# Designing a minibinder against an HTH cro/C1-type domain-containing protein from Pseudomonadota

Target: MTISGAGIRRMRLLRSMKQEHLAELLGVNQATVSRWERDQLALSGEQAAKLERIFAAPRHAAADAALKRLVEDSVRPVHLICDRTHRLLSASRPRQAEWRAPLGAFLGRSLFSYASAEIAAAEQSLEERGWHEGRLSSLTLDTGANGNALLPIAAGRVTWERIMLSDGSTGRLVTTIG

Starting binder: MRKKLTEEERKEVYKKVKELLEKNRDRLKELGLIESEEEFIQFWIAAAAVGVDLDFIEKFIKRLLQ

The predicted pose of the binder on its target:
Amino acid sequence: MTISGAGIRRMRLLRSMKQEHLAELLGVNQATVSRWERDQLALSGEQAAKLERIFAAPRHAAADAALKRLVEDSVRPVHLICDRTHRLLSASRPRQAEWRAPLGAFLGRSLFSYASAEIAAAEQSLEERGWHEGRLSSLTLDTGANGNALLPIAAGRVTWERIMLSDGSTGRLVTTIG
Amino acid sequence: MRKKLTEEERKEVYKKVKELLEKNRDRLKELGLIESEEEFIQFWIAAAAVGVDLDFIEKFIKRLLQ
């Protein structure tokens, strides 16, 4: 059964998802989603299948609350950010212990101001690797120290992992592994 | 994997980042994305030394400002 443009719009709105967020999940631009919703463009079979997976995923604030709690309670130095903006969503206690300010000083704020040059280079590489389209969902990188007194980053190895949040946006887990 | 930028490359990055800073200073400070303008410039110069290009710098800063 082919979902109508009105059906796409209704399902997106039920999930409180903007057109640009759905476009990001499907690897297309916002104009494409707008045309789909007005029945001015057909979805490919692959796009339709991906759309069905997105709309089948659980939509529940408690799921993100549980995810954030599991991250907070992790014994590893890990934190969860918004994939697009680097806004901090949750951090484990070992990660928080690295910081020279309380968690509340960073929650909801982009951590990119504390990034190392190597983190910026890895961020640049994501488009060609297909990260934004979900073709790559895990990346390991070596970072240098950032030299920041408030949120110090030590030189070492970290892993980035994509995770879908209940509001349809993408999160990123950042775990120190070496 | 850091490389040494030529003086010409460093000046080009400096000029681009300073332009972006001058156009967006208040918004960048409001969002907490800069603490010191000189540190902001030096950060992107360091990023260029590890392969970040000027087109990405502009696109990414604009993305963060939305």

Every structure and binding verdict here is a prediction from a computed model, not a measurement.

## The middle of the binder and its flanks

Q: Suppose the starting binder takes V52→I/D53→T, in the loop before helix 3. Would that be an upgrade for binding?

A: No, a large predicted downgrade. V52 rests on target A120 and A121, and D53 makes a backbone hydrogen bond with target Q124. The variant has no reliable placement, and either mutation could be responsible. The start remains the current lead.

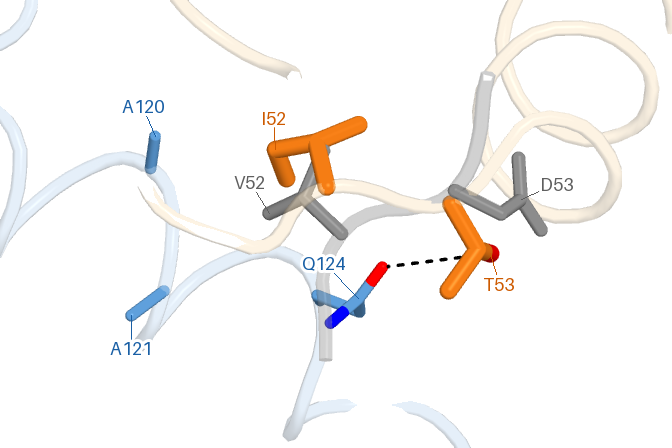
V52→I/D53→T beside target A120, A121 and Q124, with old side chains gray, new ones orange and target residues blue. Each close-up shows one of several predicted models, with close polar atoms joined by dashes; the description keeps to bonds found in a majority of the models.

Q: Is predicted binding lower or higher after E39→M/V50→A/L64→M, in helices 2 and 3?

A: Higher, and all three carry forward. E39 had no stable contact, while M39 grazes target S113 and N148. A50 touches target A117 as valine did. M64 keeps leucine's contact with target T85, leaves F112 and adds a backbone hydrogen bond with R84. Binder R63 also gains a hydrogen bond to target H132. No single mutation can claim the credit.

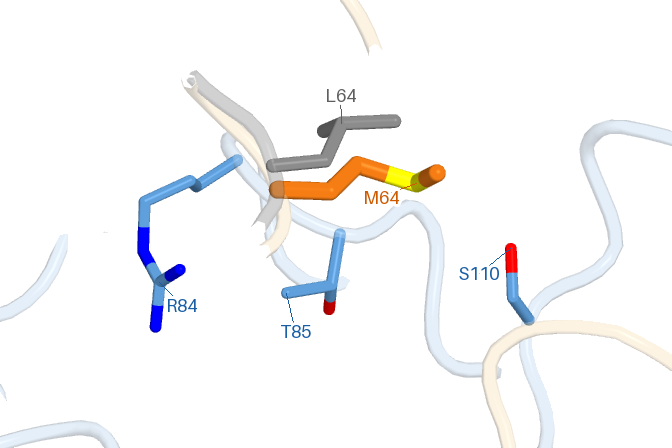
L64→M near target R84, T85 and S110, with the old binder overlaid on the new pose.

Q: Consider E35→R, in the loop before helix 2. Does it raise, lower or preserve binding?

A: It lowers it sharply in the model. Glutamate only brushes target R109 and Y114. Arginine hydrogen-bonds to Y114 but brings positive charge close to R109, and repulsion probably outweighs the new bond. E35 stays.

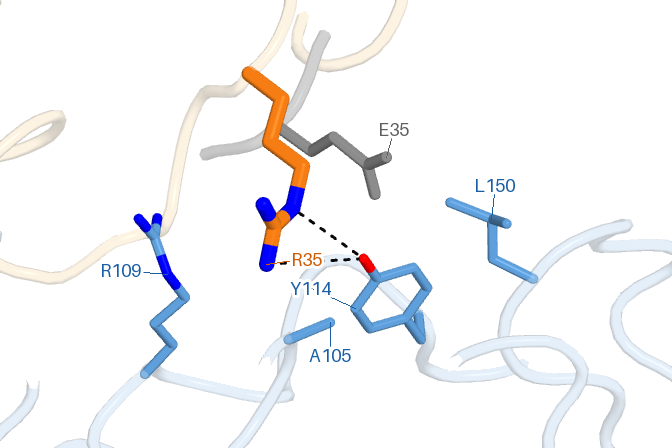
E35→R near target R109 and Y114.

Q: What is the expected binding outcome of R63→E, in helix 3?

A: Probably much weaker binding, so R63 stays. Arginine lies against target H132, hydrogen-bonds to it and makes a backbone hydrogen bond with target R84. The variant cannot be placed with confidence. Glutamate is shorter and its side chain cannot donate hydrogen bonds, which may explain the loss.

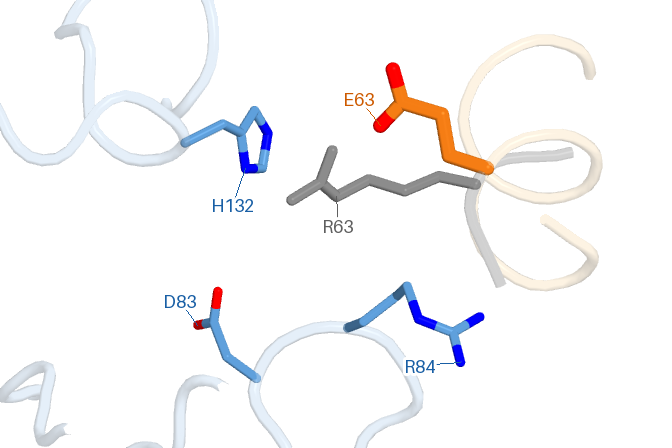
R63→E near target D83, R84 and H132, with the variant overlaid on the earlier pose.

Q: Is binding diminished in the R2→L/G51→Y/F60→R variant, which alters two loops and helix 3?

A: Yes, greatly, by prediction, and the design is dropped. R2 and G51 make only glancing contacts, but F60 nestles against target H86, F112 and E123. Replacing that ring with a charged chain is a plausible culprit, though the mutations come together and the variant finds no dependable pose.

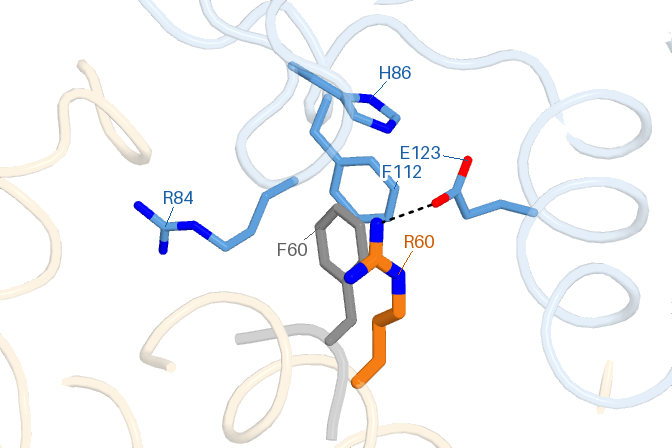
F60→R beside target R84, H86, F112 and E123.

## The loop after helix 1

Q: Suppose someone swaps in L33→Q. Would that be an upgrade for binding?

A: No, the prediction is more of a wash. Leucine skims target S110, while glutamine's amide settles against it and forms a hydrogen bond. That bond may merely replace one to water. The current lead keeps L33.

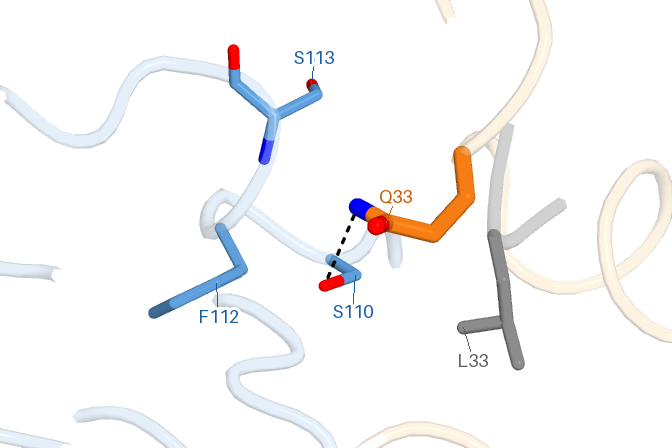
L33→Q near target S110, with the old binder overlaid on the new pose.

Q: Is modelled binding lower or higher after G32→W, next door?

A: Neither; it is essentially the same, and G32 stays. Glycine hardly reaches target R109 and S110. Tryptophan leans on target F112 and S113, and binder L33 picks up target F106, R109 and Y114. These contacts do not explain the lack of gain.

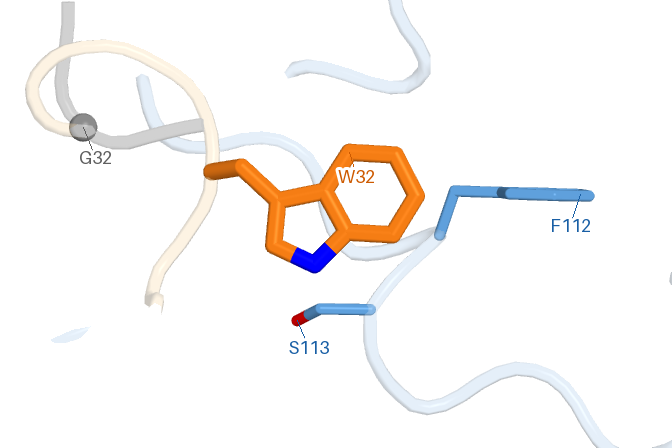
G32→W against target F112 and S113, with the old binder overlaid on the new pose.

## The helices facing the target

Q: Consider F56→P, in helix 3. Does it raise, lower or preserve binding?

A: It lowers predicted binding severely, leaving no trustworthy pose. F56 lies along target E123 and Q124. Proline removes that broad ring and lacks the backbone NH a helix normally uses, so both packing and fold may suffer. F56 stays.

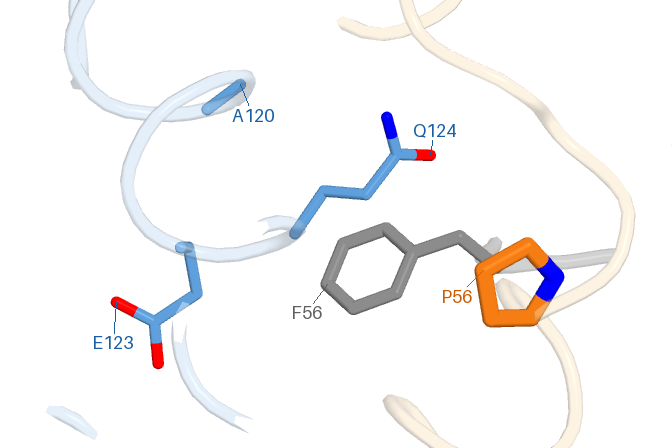
F56→P near target A120, E123 and Q124, with the variant overlaid on the earlier pose.

Q: What is the expected binding outcome of F43→S/R63→L, in helices 2 and 3?

A: Probably a steep fall, and neither is kept. F43 covers target F112, S113 and A115, while R63 bonds with target H132. Serine offers little nonpolar surface, and leucine's side chain cannot hydrogen-bond. Either could explain why the modelled complex becomes uncertain.

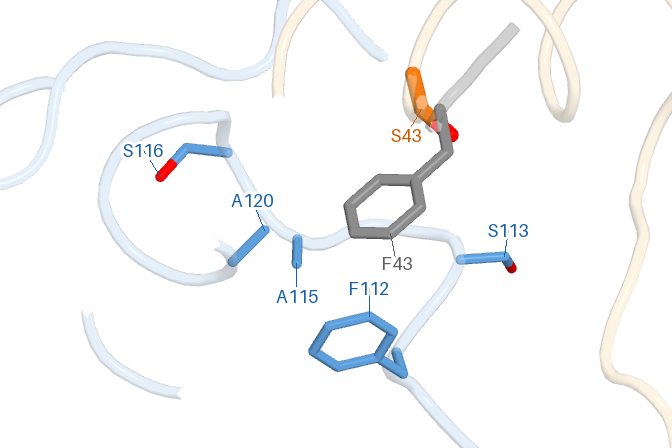
F43→S beside target F112, S113 and A115.

Q: Is binding diminished by R2→N/F60→V/M64→L, at the N-terminus and in helix 3?

A: Yes, heavily, in the model, which finds no convincing placement. R2 touches the target only lightly. M64, which meets target R84 and T85, reverts to a leucine the start tolerated. Suspicion therefore falls on V60, probably too short to span target H86, F112 and E123, though it is not tested alone. The current lead stands.

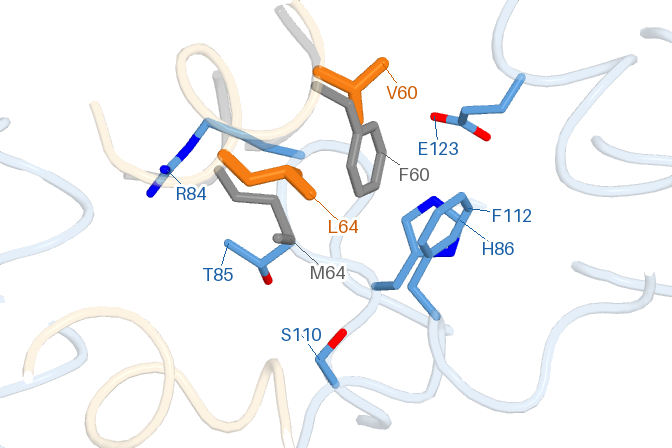
F60→V/M64→L near target T85, H86, F112 and E123, with the variant overlaid on the earlier pose.

Q: Suppose we make L31→K/A46→P, in helices 1 and 2. Would that be an upgrade for binding?

A: Yes, a predicted upgrade, and both join the current lead. L31 only grazed target R87; K31 makes a backbone hydrogen bond with it, and binder L33 now rests against it too. P46, like alanine, just brushes target A117. The visible gains are around R87, but either mutation could drive them.

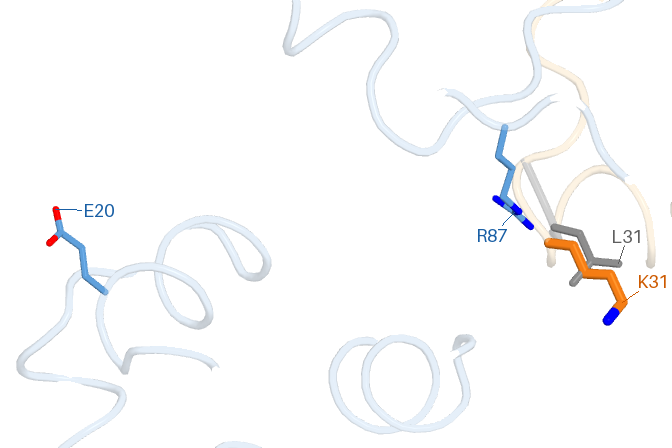
L31→K near target E20 and R87.

Q: Is predicted binding lower or higher after F60→L/R63→E/L65→I, all in helix 3?

A: Far lower, with no credible pose, so none is kept. In the current lead, R63 forms a salt bridge with target D83 as well as bonding to H132, and glutamate would face D83 with like charge. Leucine also removes the F60 ring, while L65 scarcely meets target R84. R63→E was already damaging alone and may suffice here.

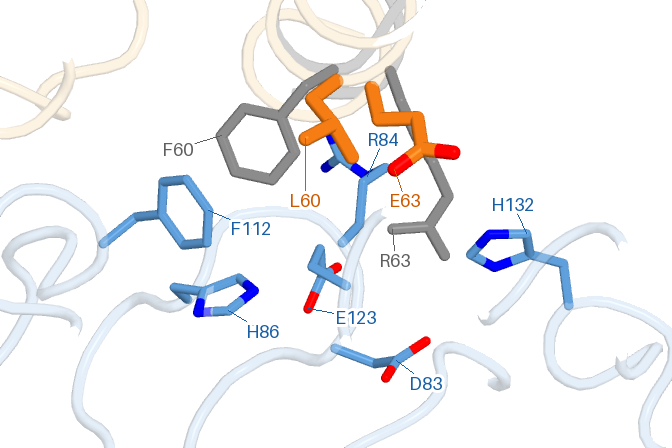
F60→L/R63→E near target D83, F112 and H132, with the variant overlaid on the earlier pose.

## Around target residues 112 to 124

Q: Consider A50→Y, in helix 2. Does it raise, lower or preserve binding?

A: It preserves it, by prediction. Tyrosine extends alanine's contact with target A117 to E118 and A121. However, binder R2 leaves A117, and binder G51 loses its backbone hydrogen bond with target Q124. Gains and losses seem to cancel, and A50 stays.

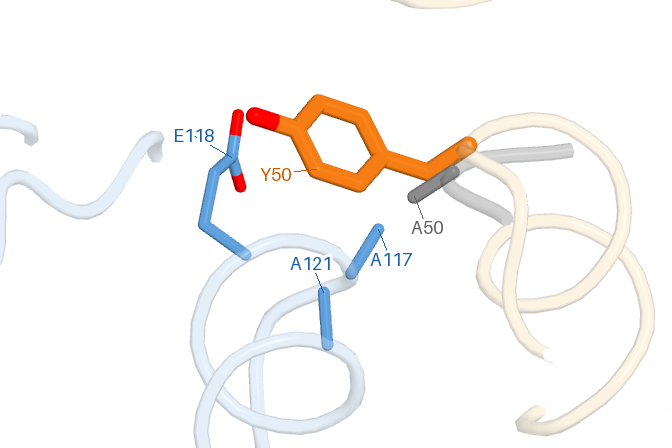
A50→Y against target A117, E118 and A121.

Q: What is the expected binding outcome of V52→T, in the loop before helix 3?

A: Probably diminished binding, so valine stays. Threonine has a similar shape, but its hydroxyl likely suits the methyl groups of target A120 and A121 poorly, and it only skims them. Binder A50 also slips off target A117, and G51 loses its bond with target Q124.

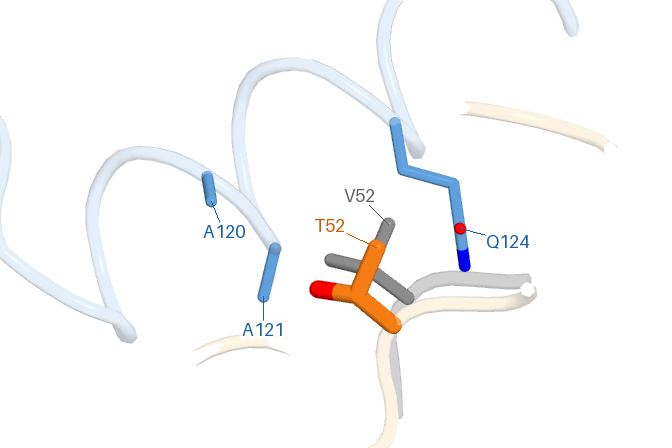
V52→T near target A120, A121 and Q124.

Q: Is binding diminished in the F43→M variant, in helix 2?

A: No, it is predicted to be enhanced, and M43 enters the current lead. Methionine keeps target F112, S113 and A115 but gives up A120, and binder L33 leaves target R87. The contacts alone do not explain the gain; a flexible nonpolar chain may fit more comfortably than a rigid ring.

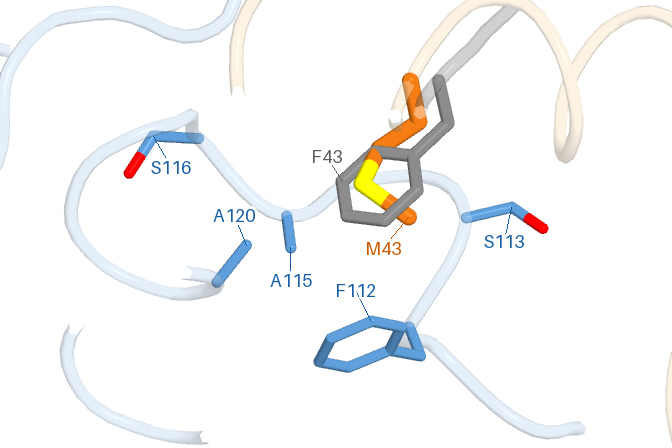
F43→M beside target F112, S113, A115 and A120.

Q: Suppose someone introduces R2→Q/F40→I, at the N-terminus and in helix 2. Would that be an upgrade for binding?

A: No, a computed downgrade, and both are discarded. By now R2 rests on target A117, forms a salt bridge with E118 and hydrogen-bonds to the A145 backbone. Neutral glutamine holds none of these. I40 meets target F112 more firmly than phenylalanine did, so losing arginine is the likelier cause, though it is not isolated.

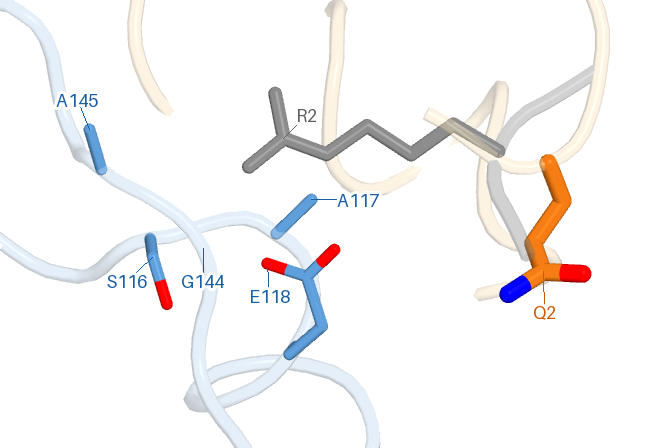
R2→Q near target A117, E118 and A145.

## The whole interface

The best design carries L31→K/E39→M/F43→M/A46→P/V50→A/L64→M. It is predicted to bind far better than the start, with a confidently modelled interface.

Final binder: MRKKLTEEERKEVYKKVKELLEKNRDRLKEKGLIESEEMFIQMWIPAAAAGVDLDFIEKFIKRMLQ

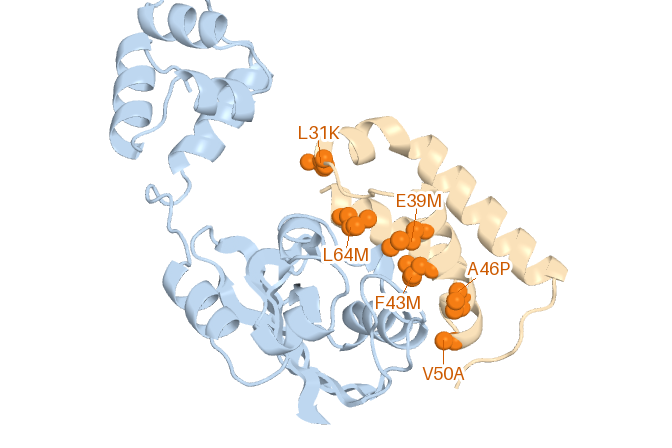
The final complex, with the target pale blue, the binder pale orange and side chains that differ from the start as orange spheres.

The predictions favor a nonpolar center: binder M43, W44 and F60 around target F112, V52 on target A120 and A121, and F56 along target E123 and Q124. Methionine outperforms phenylalanine at 43, while every design that replaces F56 or F60 fares much worse, though F60 is never changed alone.

Around that center, they favor complementary charges: binder R63 with target D83 and H132, binder E35 with target R109, and probably binder R2 with target E118. Backbone hydrogen bonds tie binder K31 to target R87, M64 to target R84, and G51 and D53 to target Q124.

They argue against reversing the charge at binder 35 or 63, a polar side chain at 52, and proline at 56. Extra bulk at 32 or 50, or an added hydrogen bond at 33, brings no predicted benefit.